# Minibinder edits against small nuclear ribonucleoprotein Sm D2

Target, Sm D2: MSLLNKPKSEMTPEELQKREEEEFNTGPLSVLTQSVKNNTQVLINCRNNKKLLGRVKAFDRHCNMVLENVKEMWTEVPKSGKGKKKSKPVNKDRYISKMFLRRDSVIMVLRNPLIAGK

Starting binder: PPKYTKEELKEMLRELYRQELPQMYSPEEARRYMDRASRIIDSMSIEELVGTLRLNGVEVEVLQ

A model of the two together, with the target as the first chain:
């Protein structure tokens, strides 16, 4: 019987743990489970105009994540001196070996299509 | 909630990639990554498609 269909108030501690495992393997967070399990990267769009490519080391049911080997990418518009007109955006990136990412910073999480991007 | 076929779910997920990849990559890289994303999407189960879409805030159910 799937524990996802049973009220949590009726569960033993053991059933609660098994339900959490089932939720992570079959629910919306399964893409993160697969990243941890298969060492694959995810592509994350963040609310601070940053995009992240990284491996999920750990996550919780609220989609807070610990990421490893992260390439953080963003664009900047160089200041054009006087006035408010903007120049063409410039792409920037940096490497972060390990970071914590809160769910409220996350817009989108997709499986990274570049397998070779180890 | 709206109900979709597996092929419609795949196309919805392709559209998410089409929105995101050009924001991060050159046109040549985005095209290459999109081709690879399509192959990954084609291999996904219905459960994986629905899970990924729901994680990203898209309300979907599977059409029987």
């Amino acid at each position: 019987m799937s524990l996802l269909n049973k009220p949590k108030s009726e569960m033993t501690p053991e059933e609660l743990q098994k339900r959490e495992e089932e939720e992570f393997n079959t629910g919306p967070l399964s893409v993160l489970t697969q990243s941890v399990k298969n060492n694959t990267q995810v592509l994350i769009n963040c609310r601070n105009n940053k995009k992240l490519l990284g491996r999920v080391k750990a996550f919780d049911r609220h989609c807070n994540m610990v990421l490893e080997n992260v390439k953080e990418m963003w664009t900047e518009v160089p200041k054009s001196g006087k006035g408010k007109k903007k120049s063409k955006p410039v792409n920037k990136d940096r490497y972060i070996s390990k970071m914590f990412l809160r769910r409220d910073s996350v817009i989108m999480v997709l499986r990274n299509p570049l397998i070779a991007g180890k | 909630p709206p109900k979709y076929t597996k092929e419609e779910l795949k196309e919805m997920l392709r559209e998410l990639y089409r929105q995101e990849l050009p924001q991060m990559y050159s046109p040549e890289e985005a095209r290459r990554y999109m081709d690879r994303a399509s192959r990954i999407i084609d291999s996904m189960s219905i459960e994986e498609l629905v899970g990924t879409l729901r994680l990203n805030g898209v309300e979907v159910e599977v059409l029987q």

All structures and binding effects were computed rather than measured.

Step 1. Y17->D + Y25->D + Y33->I was expected to bind far more weakly than the reference (the best design so far, here the starting binder). Binder Y17 had lain against target L110, R111 and P113, hydrogen-bonding to the R111 backbone, while Y33 covered target P113 and L114, and Y25 grazed target L53 and M73. The variant could not be placed reliably, perhaps because aromatic rings suited these largely nonpolar patches better than carboxylates.

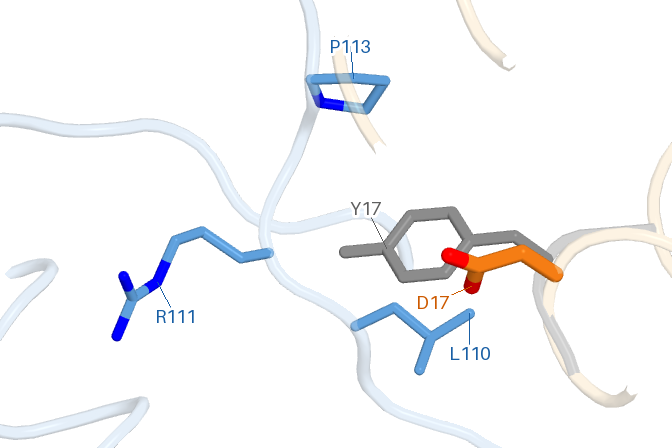
Y17->D overlaid on the reference pose, with the old side chain gray, the new one orange and target L110, R111 and P113 blue. Throughout, dashed lines are the polar contacts of just the one model drawn; the description keeps to bonds found in a majority of the models.

Step 2. The predicted binding call for N56->H was a large loss. In helix 3, binder N56 had contacted target M108 and hydrogen-bonded to the backbone of target V109. Histidine gave no dependable pose, suggesting that its bulkier ring could not replace the small amide along this strand.

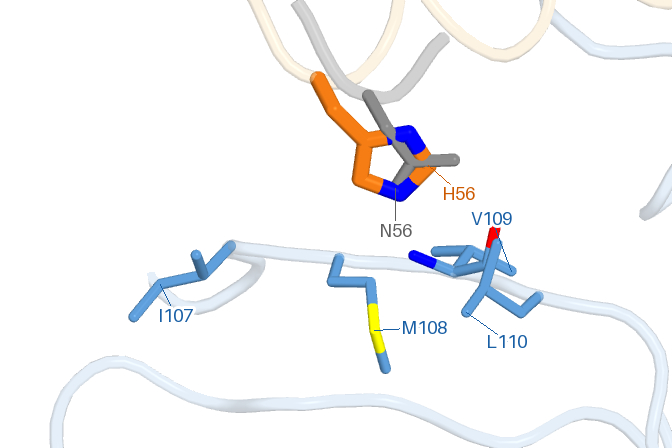
N56->H beside target I107, M108, V109 and L110.

Step 3. Relative to the reference, E20->L + Q23->E + I40->D was predicted to bind better, and it became the new reference. In helix 1, binder L20 gave up glutamate's hydrogen bond to target N45 but still touched N45, M108 and L110, and added L43 and K51. Binder E23 replaced a hydrogen bond to target K51 with a salt bridge. Binder D40 only skimmed target P113, where isoleucine had rested, and Y17 lost its packing against target R111. Better nonpolar cover and charge pairing plausibly outweighed these losses, though no edit was isolated.

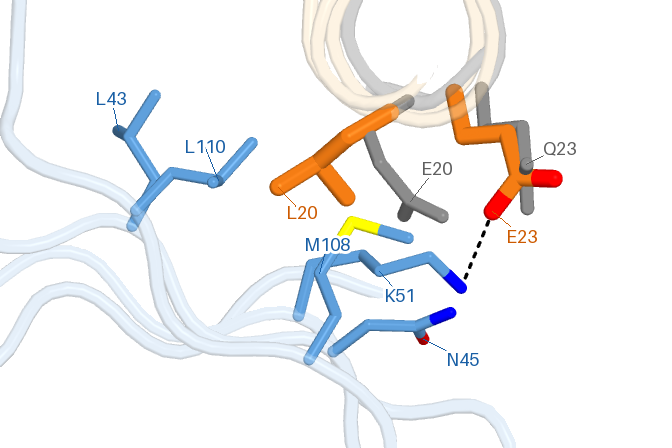
E20->L + Q23->E with target L43, N45, K51, M108 and L110.

Step 4. There was reason to expect that L16->R + G51->L + L55->A made binding much weaker. Binder L16 had met target M108 and L110, L55 had met target P28, V31 and V109, and G51 had brushed target G27 and P28. No reliable complex emerged. Charge on a nonpolar patch, crowding and lost leucine bulk were all possible causes.

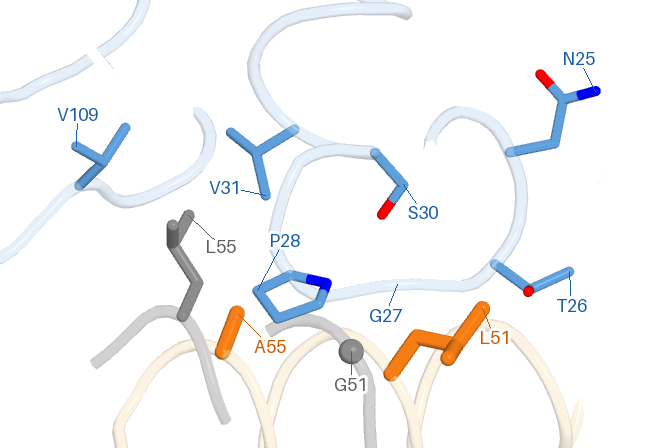
G51->L + L55->A near target G27, P28, V31 and V109.

Step 5. The computed call for R36->W + G51->H + R54->I was a large loss. Binder R36 had lightly touched target P113, L114 and K118, while R54 leaned on target P28, close to binder G51. The variant's placement was uncertain. As in step 4, a side chain at position 51 may have crowded the target, but the lost arginines could also have mattered.

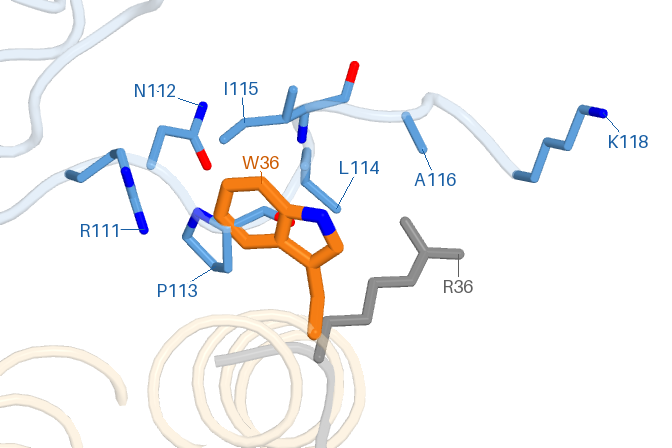
R36->W overlaid on the reference pose near target P113, L114 and K118.

Step 6. Against the reference, L20->M + M24->A + T52->Q was predicted to bind far worse. Binder M20 kept most of leucine's partners, exchanging target K51 for I44. A24 lost methionine's contacts with target L43 and K51 and only grazed M73. Binder Q52 left target V31 for a faint touch on L110 and R111, and binder L55 also lost V31. Thinner packing on both helices 1 and 3 was a likely explanation.

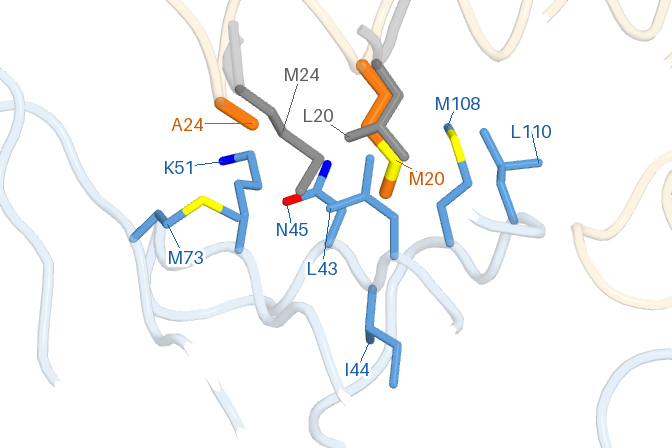
L20->M + M24->A with target L43, N45, K51, M73, M108 and L110.

Step 7. E23->L + R36->H + L55->V was expected to weaken binding greatly. The edits removed the binder's charged partner for target K51 and shortened the side chain facing target P28, V31 and V109, whereas binder R36 had been marginal. With no trustworthy pose, the cost could not be divided among them.

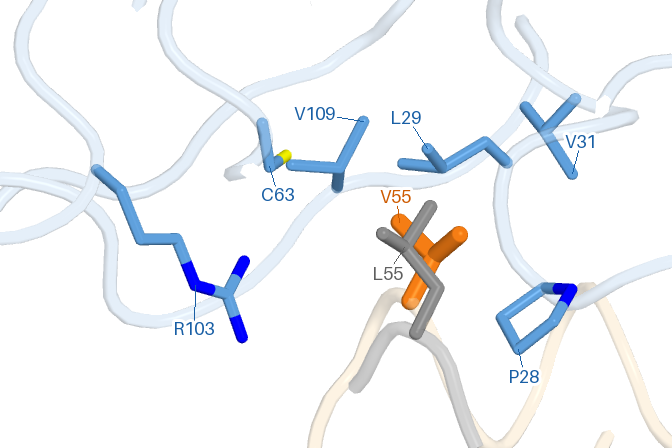
L55->V overlaid on the reference pose near target P28, V31 and V109.

Step 8. The predicted call for M34->A was a gain, and the edit was carried forward. Neither side chain at this helix 2 position touched the target consistently, so the contacts did not explain the result.

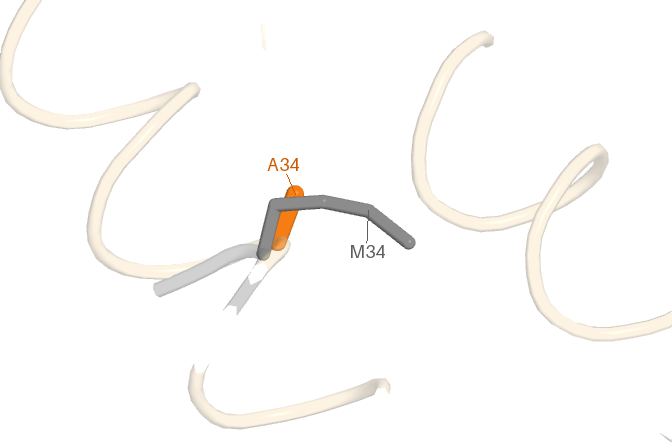
M34->A, with no target residue near enough to draw.

Step 9. Relative to the new reference, L16->F + Y17->F + E47->S bound far worse in the prediction. Binder F17 lacked the hydroxyl that had presumably made the hydrogen bond to the target R111 backbone, and F16 put a rigid ring where leucine had fitted target M108 and L110. Either might explain why no clear pose formed. Binder E47 had made no lasting contact.

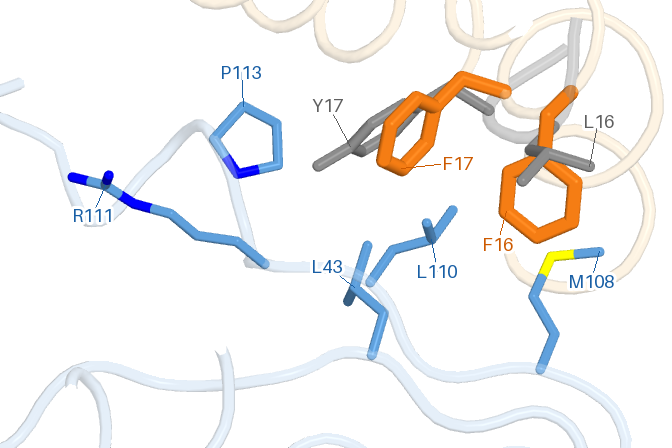
L16->F + Y17->F overlaid on the reference pose near target M108, L110, R111 and P113.

Step 10. There was reason to expect much weaker binding from M24->L + Y33->Q + R36->M. The binder shifted, and its residue 24 left target L43, K51 and M73 for F100. In helix 2, positions 33 and 36 let go of target L114 and P113. Unedited binder Y17, L20 and R54 lost target P113, K51 and P28 respectively, suggesting disruption across the interface.

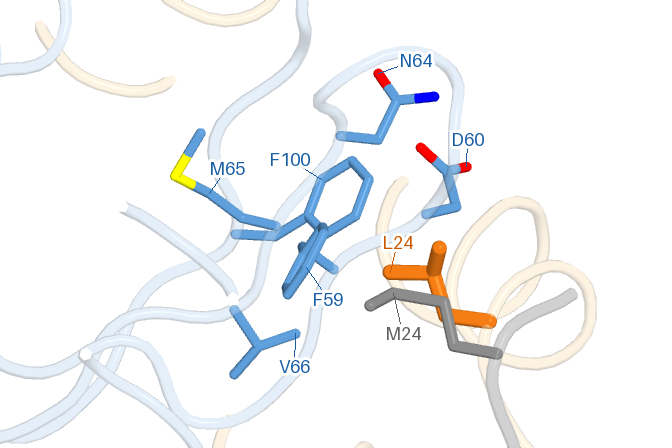
M24->L near target F59, V66 and F100, with the reference binder overlaid on the variant's pose.

Step 11. The modelled call for Y25->F + Y33->E + A34->M was a large loss. Binder Y33 had rested on target L114, while Y25 only skimmed target L43 and L53. The variant had no settled placement. A charge facing target L114 may have been costly, although the reversal of step 8 could have contributed.

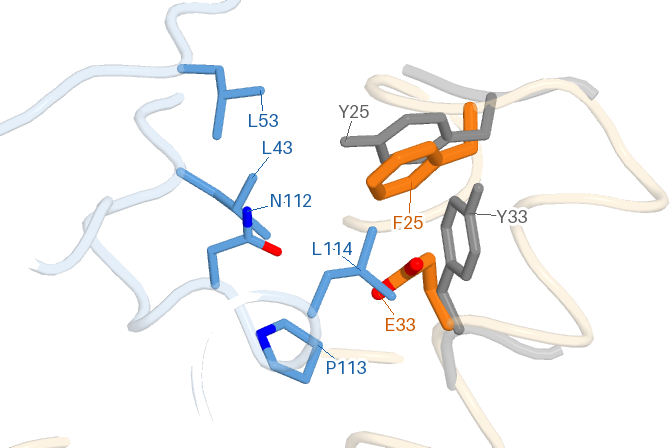
Y25->F + Y33->E overlaid on the reference pose near target L43, L53, P113 and L114.

Step 12. Compared with the reference, E23->R + M24->R + N56->G was predicted to bind far worse. Arginines replaced both the salt-bridge partner of target K51 and the methionine against target L43, K51 and M73, while glycine removed the amide facing target V109. Repulsion from the lysine and a lost hydrogen bond were plausible reasons why no reliable pose remained.

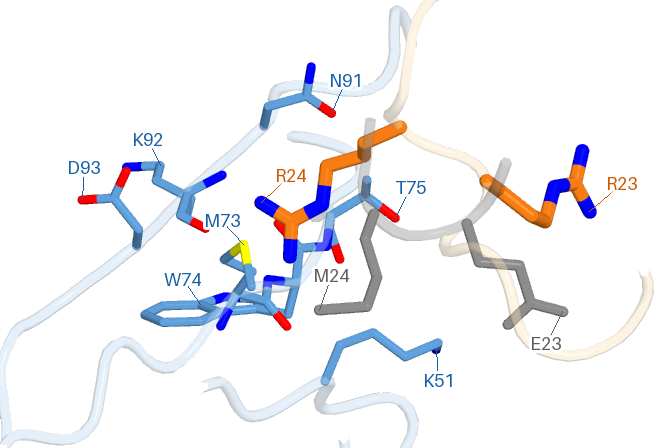
E23->R + M24->R overlaid on the reference pose near target K51 and M73.

Step 13. E23->R + D40->I + G51->L was expected to make binding much weaker. Binder I40 restored the starting residue near target P113, but came with a like charge facing target K51 and added bulk beside target G27 and P28. The binder could not be positioned with confidence, and these effects were not separated.

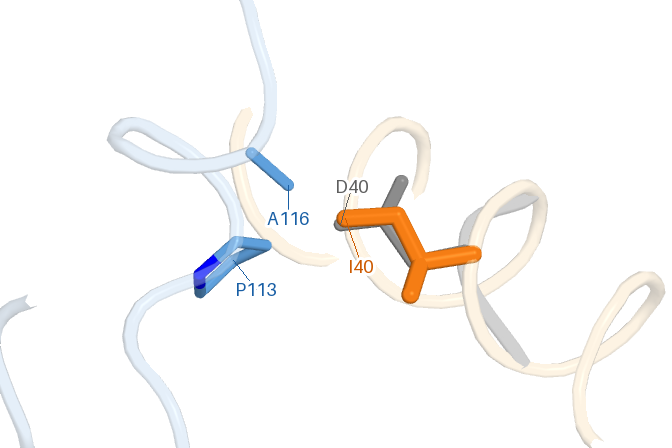
D40->I overlaid on the reference pose near target P113 and A116.

Step 14. The computed call for L55->A alone was a large loss. Binder L55 had spanned target P28 and V31 on a helix and V109 on a strand. Alanine gave no dependable pose and was probably too short to fill that nonpolar space. Shortening this residue may also have hurt in steps 4 and 7.

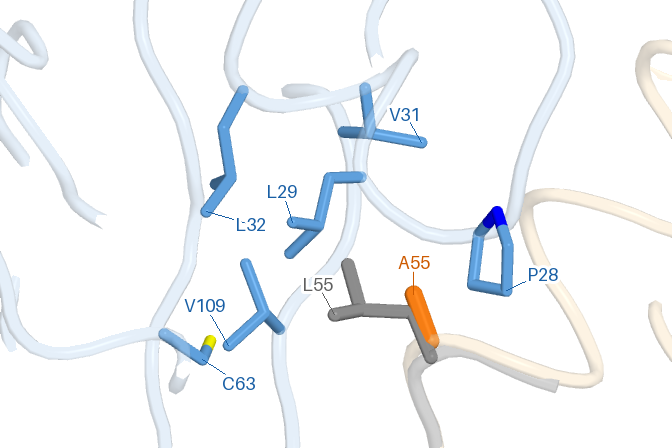
L55->A overlaid on the reference pose near target P28, V31 and V109.

Step 15. Relative to the reference, Y25->F + Y33->M + V50->L was predicted to bind better, and all three edits were kept. Binder F25, in a loop, settled against target L43, which tyrosine had only brushed. M33 reached target P113 as well as L114, while position 50 stayed out of steady contact. Closer nonpolar packing was a plausible cause, though no single edit could be credited. The result also suggested that F25 had not been the main problem in step 11.

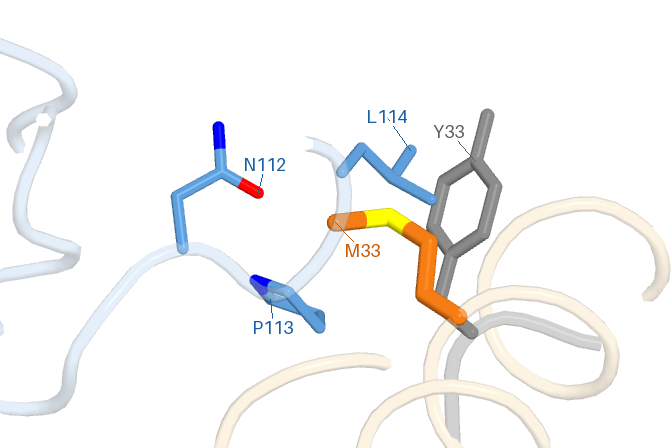
Y33->M with target N112, P113 and L114.

Step 16. There was reason to expect that L16->M made binding neither stronger nor weaker, so the reference kept leucine. Both side chains met target M108 and L110, which apparently accepted either nonpolar chain of this size.

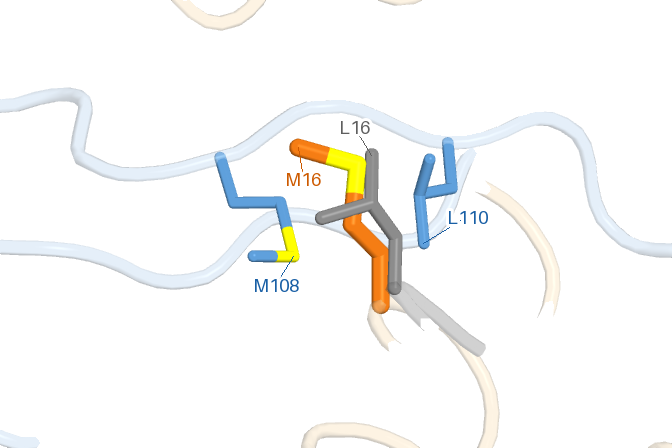
L16->M with target M108 and L110.

Step 17. The predicted call for M44->E + I46->P + E59->D was a large loss. None of these binder positions had held a steady target contact, so the contacts did not explain the lack of a reliable pose. Proline in helix 3, or a charge replacing the loop methionine, may have disturbed the binder's own fold.

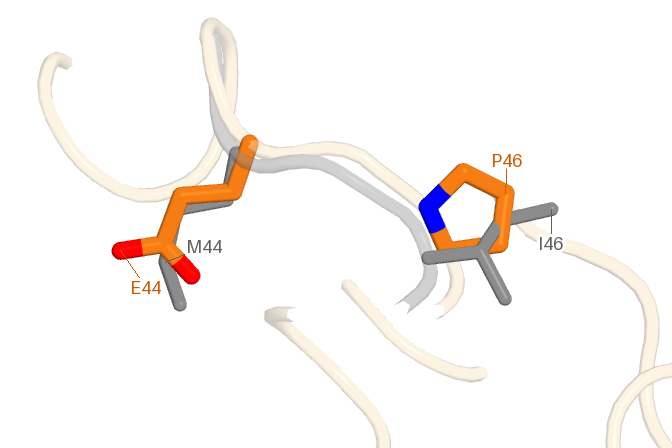
M44->E + I46->P overlaid on the reference pose, with no target residue near enough to draw.

Step 18. Against the reference, L16->M + E61->D + L63->E was predicted to bind about the same, and it was not kept. Binder M16 again preserved the contacts with target M108 and L110, and positions 61 and 63 in the binder's tail made no lasting contact before or after.

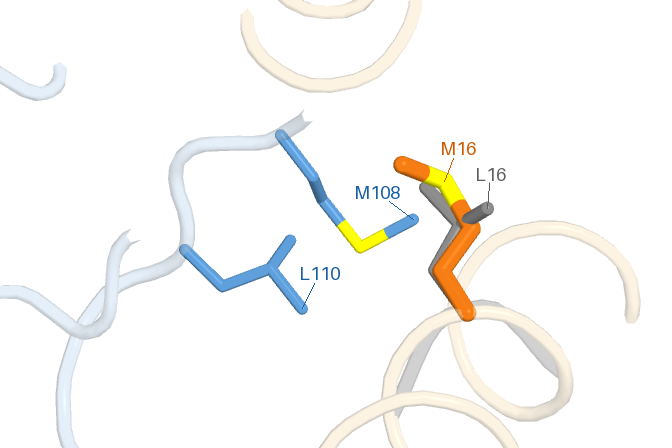
L16->M beside target M108 and L110.

The best design came from step 15 and carried E20->L + Q23->E + Y25->F + Y33->M + M34->A + I40->D + V50->L. It was predicted to bind far better than the starting binder, with a confidently modelled interface.

Final binder: PPKYTKEELKEMLRELYRQLLPEMFSPEEARRMADRASRDIDSMSIEELLGTLRLNGVEVEVLQ

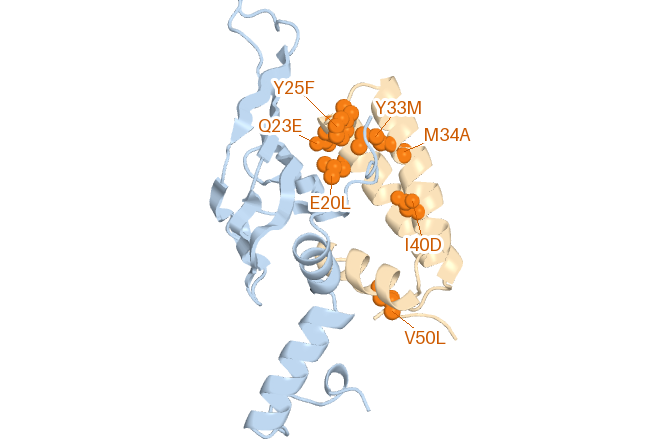
The final complex, with the target pale blue, the binder pale orange and side chains that differ from the start as orange spheres.

The predictions favored nonpolar cover over target L43, M73, M108 and L110, supplied by leucine or methionine at binder position 16 together with L20, M24 and F25. They also favored a full-length leucine at 55 against target P28, V31 and V109, and nonpolar M33 and A37 against the target's P113–L114 loop. The preferred polar anchors were binder Y17 and N56, hydrogen-bonded to the backbones of target R111 and V109, and acidic E23 opposite target K51. Binder D40 also formed a salt bridge with target R111 in the final model.

The clearest edits to avoid, each tested alone, were N56->H and L55->A. On the less direct evidence of combined edits, the predictions also disfavored charge at binder positions 16, 17, 24 and 33, loss of the acid at 23, bulk at 51 and proline in helix 3.